The target is a Spherulation-specific family 4 protein from Micromonosporaceae: MTVLLPLYVHPAVAPAAWEPDRLRGTTVVVDGHDDPAYRRVTARLAAAGVPVLGYVDLARATRPLADVLDDVEGWTGHPVGGVFLDRAPTAPSAVGPVALAVRAARRGGLSEVVLNPGTPTDPLYRRLDVGICTFEGGWPDYQRWTGAGGELGDGHLVYSVPPAQLPAARRLMTWRGAGFGLVTDRGLPHPYGGLPSRLDTLTPAG

The starting binder is a nanobody (VHH) of 114 residues: QVQLVESGGGLVQAGGSLRLSCAASGSTSSIEFAGWYRQAPGKQRELVAAIFLEGITNYADSVKGRFTLSRDNAKNTVYLQMNSLKPEDTAVYYCNVFSDRVYWGQGTQVTVSS

Co-folded model of the target and the binder:
């Protein structure tokens, strides 16, 4: 299981969170392709061999497609390996615009694409051959989730995990067959506003 | 390493019952998580029932009220009691456990005739 870490804290606010040694073994999602501070940490991570995905918000398919494609293009020329397409739609009617965003990313050399609907999608989205986060939510919801609509290798993002339970949450995620994901003790409203309290949660699960 | 032995499958008439067993052997590690998946021909494998930390259980909506997951820690064995069986329950049933890593059983056929 690969650790996928959305890190939505500005480098000037939390420079220690962006040290490459702390992020080894993770794939980091970075926002702000037009922000010089994010550009600098992206370049540092890439130079240290830490994979980076550029953040793009799909807004549940409520944004004009041209604006989505402009954001995807904004990551070209950055040392990122792909894009993280957040707030993805799930309905079959929206697969076309998502497919165009995926194609644009790949044609621009952003070959690794992760789609985050945070919940299972229509099976048509599987035809895009992308990573899919089929769960995003709090620890209590994760324990109640049956995995319905998910597949082996899907992504799981789990927040609000009590620190003492972080190791068990990682084992449960592994047992459920996640291919990539995160467990964090950070909670709402900003569960990705920094690193988990325990750095061993960033080590790839075996 | 752990080896899983599944048993209890077979042919049964609709409305009948079966009890599946999954016995873990070959390791000193206790089972932390356990569950049953099923796969019908031409369909994706789906979770049927799972048991987690402190005895928390989850069931697929299609089996709630009919299936009961239990475990015997002394025997390192997990059971699935399947009551009120329906033809749509026909599938290969796979035990899946976590101890030191993920282990899968070989699968056992359950066939429910109308």
């Amino acid at each position: 299981m690969t650790v996928l870490l959305p890190l939505y804290v500005h480098p000037a606010v939390a420079p220690a969170a962006w040290e490459p040694d702390r992020l080894r073994g993770t794939t980091v999602v970075v926002d702000g392709h037009d922000d010089p501070a994010y550009r600098r940490v992206t370049a540092r991570l890439a130079a240290a061999g830490v994979p980076v995905l550029g953040y793009v918000d799909l807004a549940r398919a409520t944004r004009p497609l041209a604006d989505v494609l402009d954001d995807v293009e904004g990551w070209t020329g950055h040392p990122v390996g792909g894009v993280f397409l957040d707030r993805a739609p799930t309905a079959p009617s929206a697969v076309g615009p998502v497919a165009l965003a995926v194609r644009a990313a790949r044609r621009g050399g952003l070959s690794e694409v992760v789609l985050n609907p945070g919940t299972p999608t229509d099976p048509l989205y599987r035809r895009l051959d992308v990573g899919i986060c089929t769960f995003e939510g709090g620890w209590p919801d994760y324990q109640r989730w049956t995995g319905a609509g998910g597949e082996l290798g899907d992504g799981h993002l789990v927040y609000s995990v009590p620190p003492a339970q972080l190791p068990a949450a990682r084992r449960l995620m592994t047992w459920r067959g996640a291919g990539f994901g995160l467990v964090t003790d950070r909670g709402l409203p900003h569960p990705y506003g920094g690193l988990p309290s325990r750095l061993d949660t960033l080590t790839p699960a075996g | 390493q752990v080896q899983l032995v599944e048993s209890g499958g077979g042919l049964v008439q609709a409305g009948g019952s079966l009890r599946l067993s999954c016995a873990a052997s070959g390791s000193t590690s206790s089972i932390e998580f356990a569950g049953w998946y099923r796969q019908a021909p031409g369909k994706q494998r789906e979770l049927v029932a799972a048991i987690f930390l402190e005895g928390i259980t989850n069931y697929a909506d299609s089996v709630k009220g009919r299936f009961t997951l239990s475990r015997d820690n002394a025997k390192n064995t997990v059971y699935l009691q399947m009551n009120s069986l329906k033809p749509e329950d026909t599938a290969v049933y796979y035990c899946n456990v976590f101890s030191d890593r993920v282990y899968w059983g070989q699968g056992t056929q359950v066939t429910v005739s109308s």

The site is largely helical. Target residues R171, L172, T174 and W175 form one patch, flanked by Q143 and R144 and by the loop residues T146 and E151. The binder surrounds the target's W175 with F33 of CDR1, A50 and F52 of CDR2, and N96, F98 and V102 of CDR3. Binder E32 forms a salt bridge with target R171, while in the framework Q44 hydrogen-bonds to target E151 and L47 rests against target T146.

Numbering runs sequentially along each chain and follows no antibody scheme. Nothing here is measured by experiment: structures and binding effects alike are computed.

Two changes are made to the binder's CDR2, I56L and N58H, and the predicted outcome for binding is a steep decline. In the starting design, I56 only grazes target Q143, whereas N58 hydrogen-bonds to the target backbone at Q143 and W145 and lies against T146. The variant cannot be placed reliably on the target. A histidine ring may be unable to reproduce the bonding geometry of the smaller amide. The starting design remains the incumbent, the best design so far.

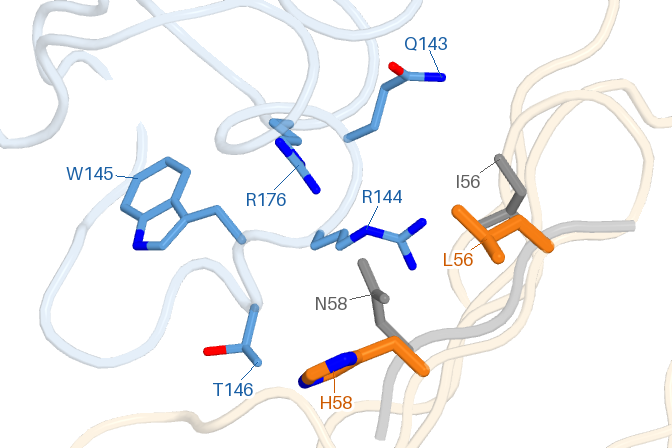
N58H and I56L, with old side chains in gray, new ones in orange, and target Q143, R144, W145, T146 and R176 in blue. Only one of the repeated predictions is pictured each time, with dashes for its possible hydrogen bonds; the text goes by what most predictions agree on, which may be fewer bonds.

With I56L alone, modelled engagement of the target intensifies. Leucine branches one carbon farther from the backbone than isoleucine, and that shape apparently turns a glancing contact with target Q143 into proper packing, although binder F52 loses its contact with target W175. The comparison also points to N58H as the harmful member of the previous pair. I56L is carried forward.

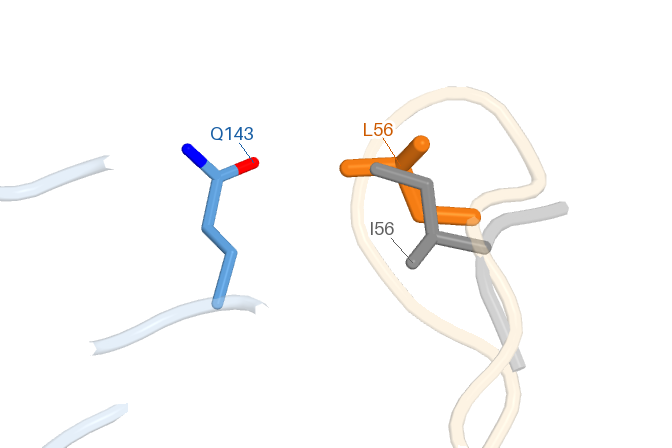
I56L beside target Q143.

For A34M with V102P, the predicted outcome is a large loss of affinity. In the incumbent, A34 of CDR1 just brushes target W175 and V102 of CDR3 packs against it. No dependable pose emerges for the variant. Either added bulk at 34 or a constrained backbone at 102 could disturb the fit around the tryptophan, and this design cannot separate the two.

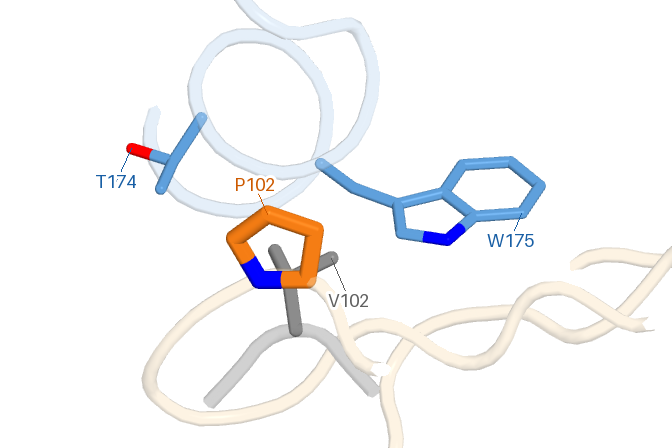
V102P near target T174 and W175, with the variant laid onto the incumbent's pose.

The combination of F33M, L56S and Y59L is predicted to disfavor complex formation strongly. Binder F33 spans target R171, L172 and W175, L56 covers target Q143, and Y59 scarcely reaches target T146. The variant has no well-defined placement. Trading a flat ring for a flexible chain while shortening residue 56 plausibly removes packing from both parts of the site.

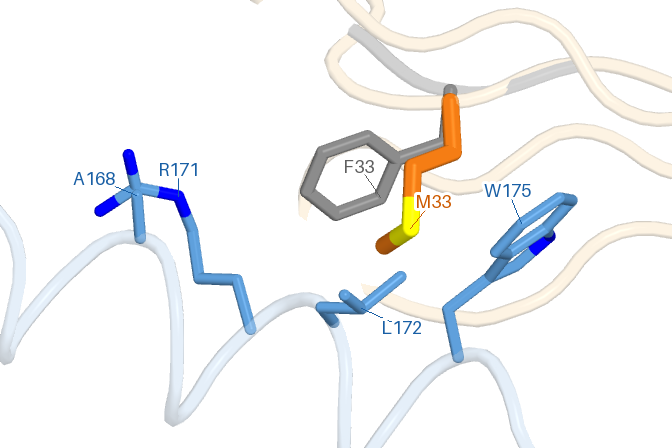
F33M overlaid on the incumbent's pose, with target A168, R171, L172 and W175.

For E32W with N58D, the computed call is much worse, and the variant's position on the target is uncertain. Tryptophan cannot keep the salt bridge from E32 to target R171. Aspartate lacks the amide donor of N58, which in the incumbent bonds to the target backbone at Q143, R144 and W145. Either loss could account for the result.

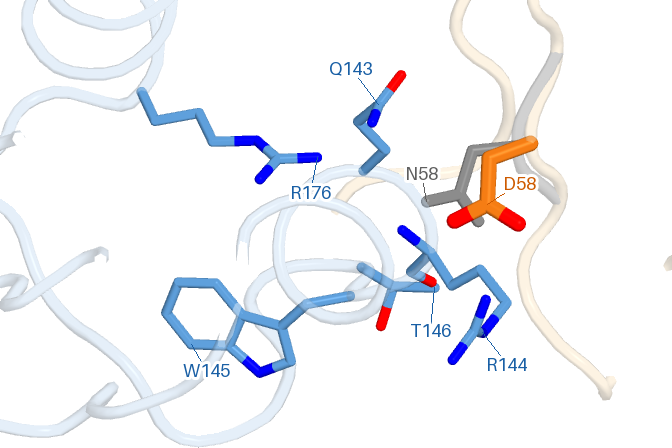
N58D overlaid on the incumbent's pose, with target Q143, R144, W145, T146 and R176.

Variant Y59F is predicted to be affinity-preserving. Tyrosine and phenylalanine both make only marginal contact with target T146, so the hydroxyl appears to contribute little. With no clear gain, the incumbent keeps Y59.

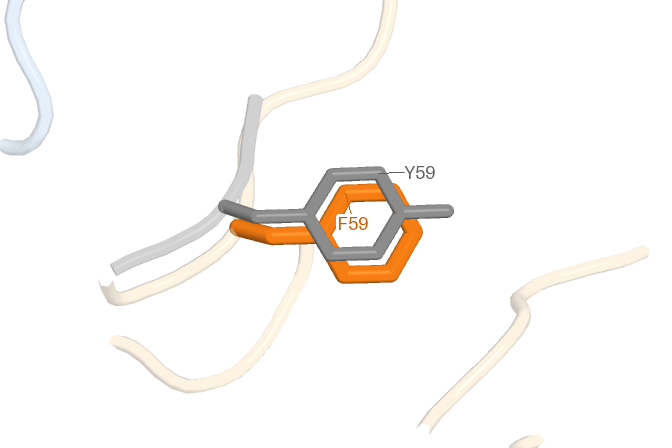
Y59F, with no target residue close enough to be drawn.

The binder receives F52Y and Y59R, and the expected outcome for binding is a sharp decline. Y52 retains the packing against target Q143 and L172 and adds a hydrogen bond to the Q143 backbone, while R59 gives up only a faint contact with target T146. These contacts do not explain so large a drop. An added hydrogen bond is no guarantee of a better design.

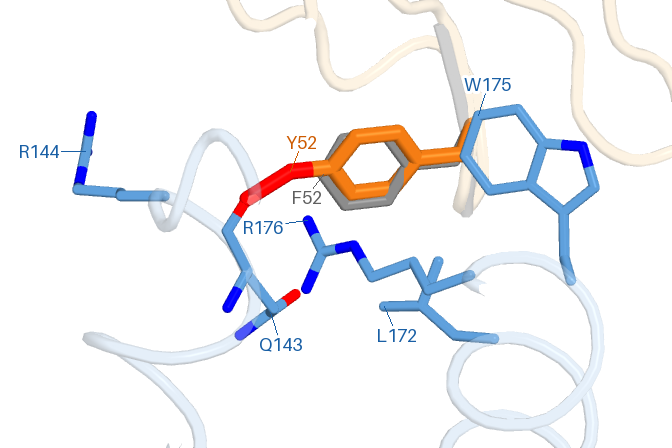
F52Y among target Q143, R144, L172, W175 and R176.

With F33M and N58T, modelled engagement wanes greatly, and no pose can be trusted. The binder again gives up the ring that lies across target R171, L172 and W175. Threonine, shorter than asparagine and branched near the backbone, may also fail to reach the target main chain at Q143 to W145. The share of each substitution is unknown.

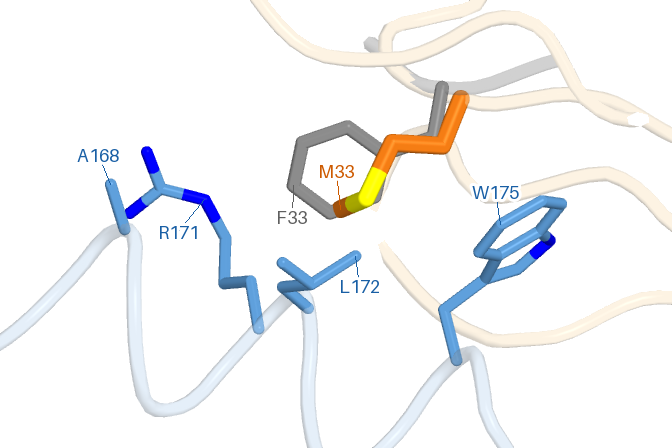
F33M facing target A168, R171, L172 and W175.

For F52G, E54D and N96S together, the predicted outcome is a loss of affinity. Glycine forfeits the packing of F52 against target Q143 and L172. D54 skims target Q143, where E54 has no lasting contact, and S96 both packs against and hydrogen-bonds to target W175, as N96 does. Binder Q44 gains packing with target E151. The contacts alone do not identify the costly substitution.

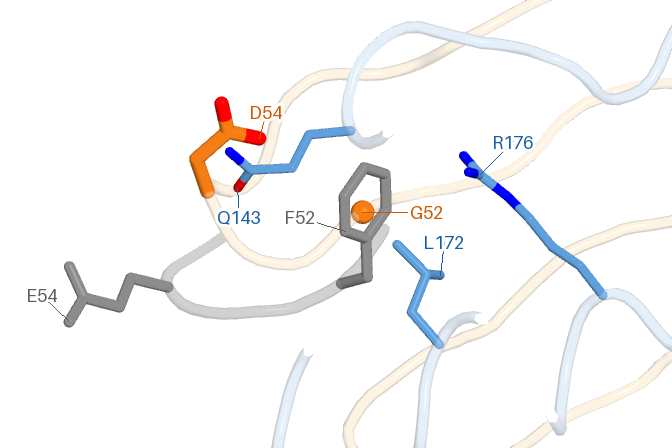
F52G and E54D near target Q143, L172 and R176.

The set F52G, N96S and D100G is predicted to favor complex formation. Again residue 52 loses its contacts and S96 holds target W175, while residue 100 has no steady contact before or after. Binder N58 gains packing against target R144, and binder L53 loses it against target Q143.

This design differs from the previous one only at binder positions 54 and 100, so keeping E54, introducing G100, or both, must tip the balance. Glycine may let CDR3 settle more comfortably, though the contacts do not show this. The ring at 52 is evidently dispensable in this setting. All three substitutions enter the incumbent.

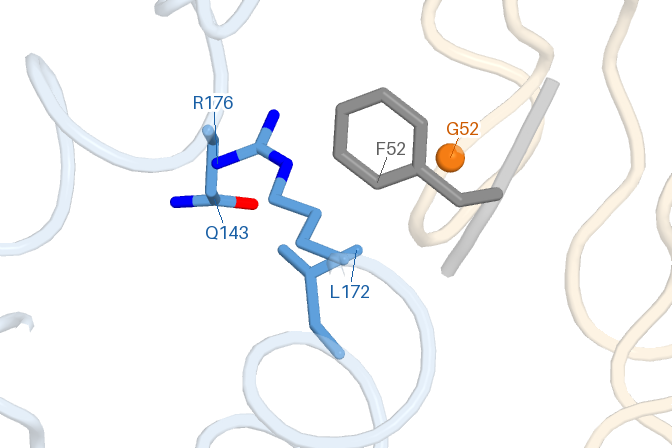
F52G near target Q143, L172 and R176.

For V102P alone, the computed call is no real difference. Proline, another compact nonpolar residue, sits against target T174 and W175 just as valine does. This casts suspicion on A34M in the earlier pairing, although the surrounding sequence has since changed. V102 stays.

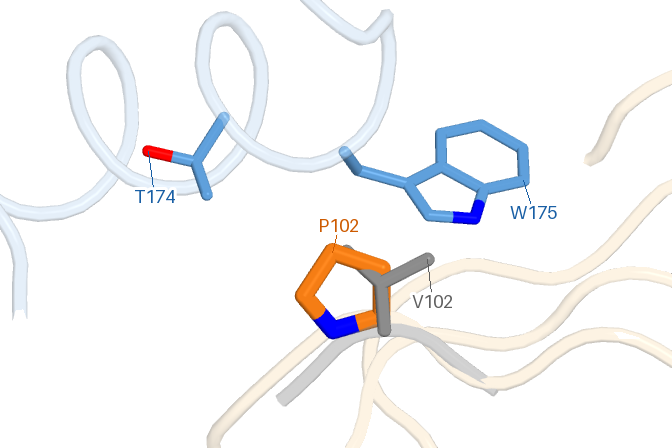
V102P beside target T174 and W175.

The variant with L56I and S96N, which restores two starting residues, is predicted to be affinity-lowering. L56 in the incumbent reaches both Q143 and R144 of the target, whereas isoleucine reaches only Q143. Residue 96 keeps its hydrogen bond and packing with target W175 either way. The lost contact agrees with the earlier benefit of leucine, but a contribution from position 96 cannot be excluded.

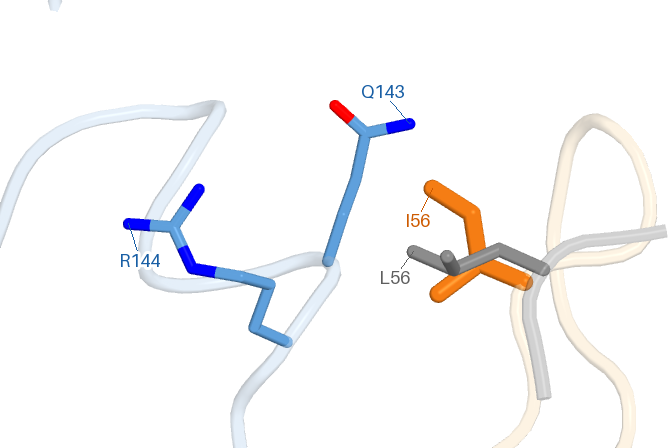
L56I beside target Q143 and R144.

Three changes are made, F33H, G35A and N58R, and predicted binding declines severely, leaving no reliable pose. Histidine puts a smaller, more polar ring where F33 meets target R171, L172 and W175. Alanine adds a methyl where G35 lies at the edge of target W175. Arginine is much longer than N58, which bonds to the backbone of target Q143 and leans on R144. Any of these could spoil a close fit.

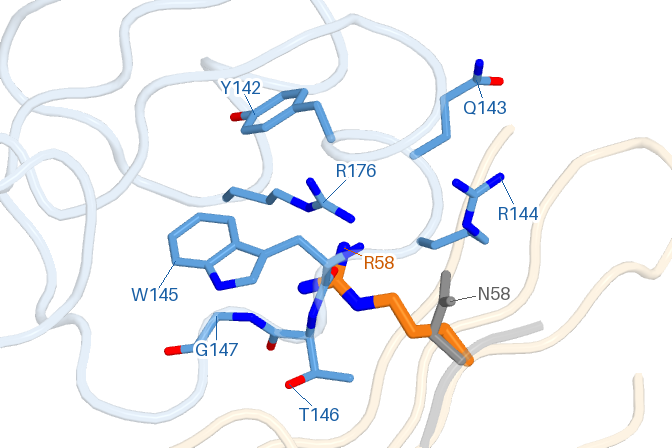
N58R overlaid on the incumbent's pose, with target residues Y142 through G147 and R176.

With L53H and T57I, modelled engagement intensifies. Binder L53 packs only against target W139. Histidine keeps that contact, extends to target Q143 and hydrogen-bonds to target Q165, and a polar aromatic ring seems well suited to this mixture of indole and amides. Residue 57 has no steady target contact in either form, and binder F98 gains packing against target T174. The contacts suggest H53 as the source of the gain, but neither substitution is tested alone. Both are carried forward.

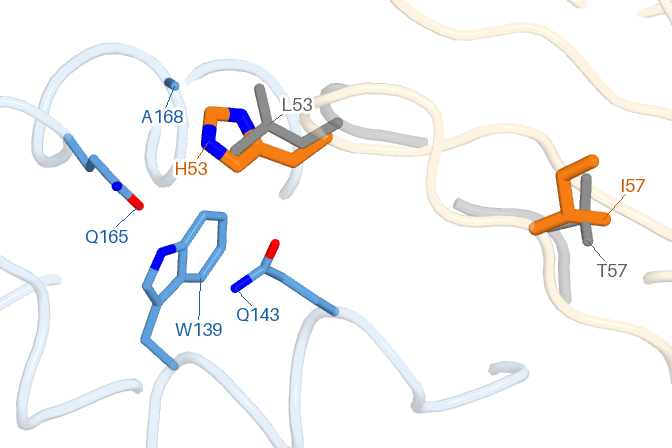
L53H and T57I with target W139, Q143, Q165 and A168.

For E32D with S96M, the predicted outcome is a large loss of affinity, with no convincing placement of the binder. Aspartate retains the charge of E32 but may be too short to pair well with target R171. Methionine replaces the small polar group that hydrogen-bonds to target W175 with a longer nonpolar chain, which could crowd the indole. The two effects cannot be told apart.

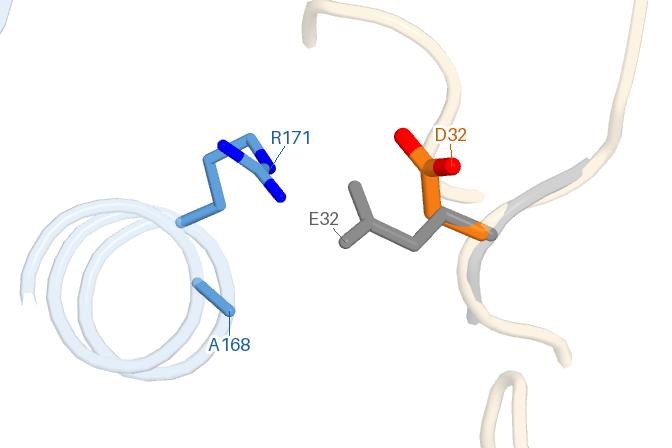
E32D overlaid on the incumbent's pose, with target A168 and R171.

V102P, now made in the incumbent carrying H53 and I57, is expected to leave complex formation essentially unaffected. Both side chains again lie against target T174 and W175, suggesting that a small nonpolar surface suffices here. Valine is retained.

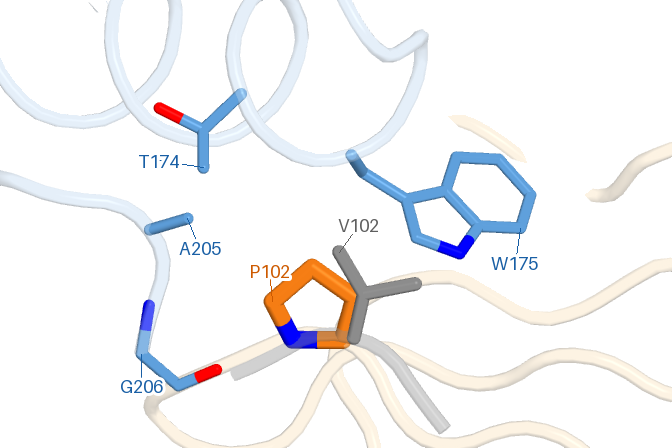
V102P with target T174, W175, A205 and G206.

For H53N, L56D and N58P, the computed call is much worse. N53 loses the contacts with target W139, Q143 and Q165, and D56 no longer covers Q143. P58 still touches target R144 but has no donor for the hydrogen bond to the Q143 backbone. All three positions let go of target Q143, and the loosening of CDR2 probably explains the drop. The incumbent stands.

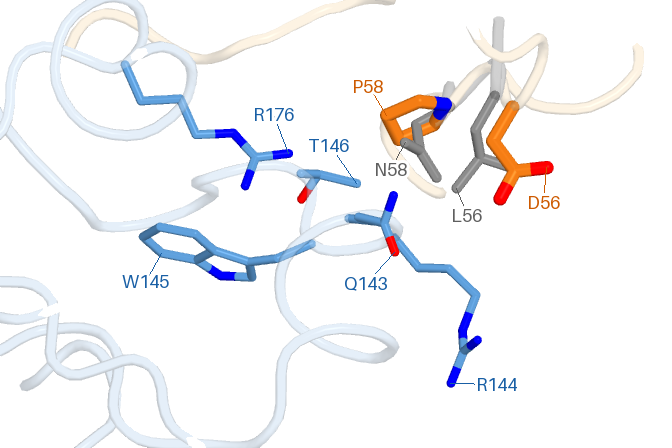
N58P and L56D with target Q143, R144, W145, T146 and R176.

The best design overall carries F52G, L53H, I56L, T57I, N96S and D100G. Its interface is modelled with confidence, and it is predicted to bind far better than the start.

Its sequence is: QVQLVESGGGLVQAGGSLRLSCAASGSTSSIEFAGWYRQAPGKQRELVAAIGHEGLINYADSVKGRFTLSRDNAKNTVYLQMNSLKPEDTAVYYCSVFSGRVYWGQGTQVTVSS

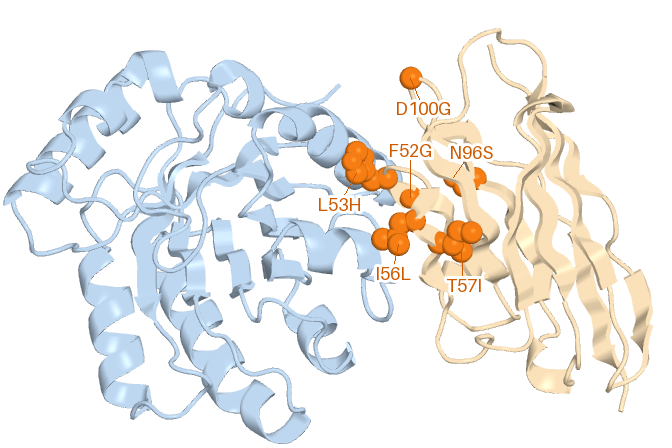
The whole final complex, with the target in pale blue, the binder in pale orange, and side chains that differ from the start as orange spheres.

The predictions favor a binder that encloses target W175 and its helical neighbors. Aromatic F33 and F98 cover target W175 and R171, with A50 alongside. Binder position 96 supplies a small hydrogen-bonding side chain, and 102 accepts valine or proline. Binder E32 pairs with target R171, while framework Q44 and L47 meet target E151 and T146. Around target Q143, the favored CDR2 has leucine at 56 for packing, asparagine at 58 to bond to the backbone, and histidine at 53, introduced together with I57, to reach target W139 and Q165. It can do without the ring at 52 or the hydroxyl at 59.

The predictions disfavor every design that replaces binder N58, F33 or E32, as well as those that enlarge 34 or 35, put methionine at 96, make 56 small and polar, or pair Y52 with R59. These substitutions all come in combinations, so the individual warnings are provisional, and the best supported is to keep asparagine at 58.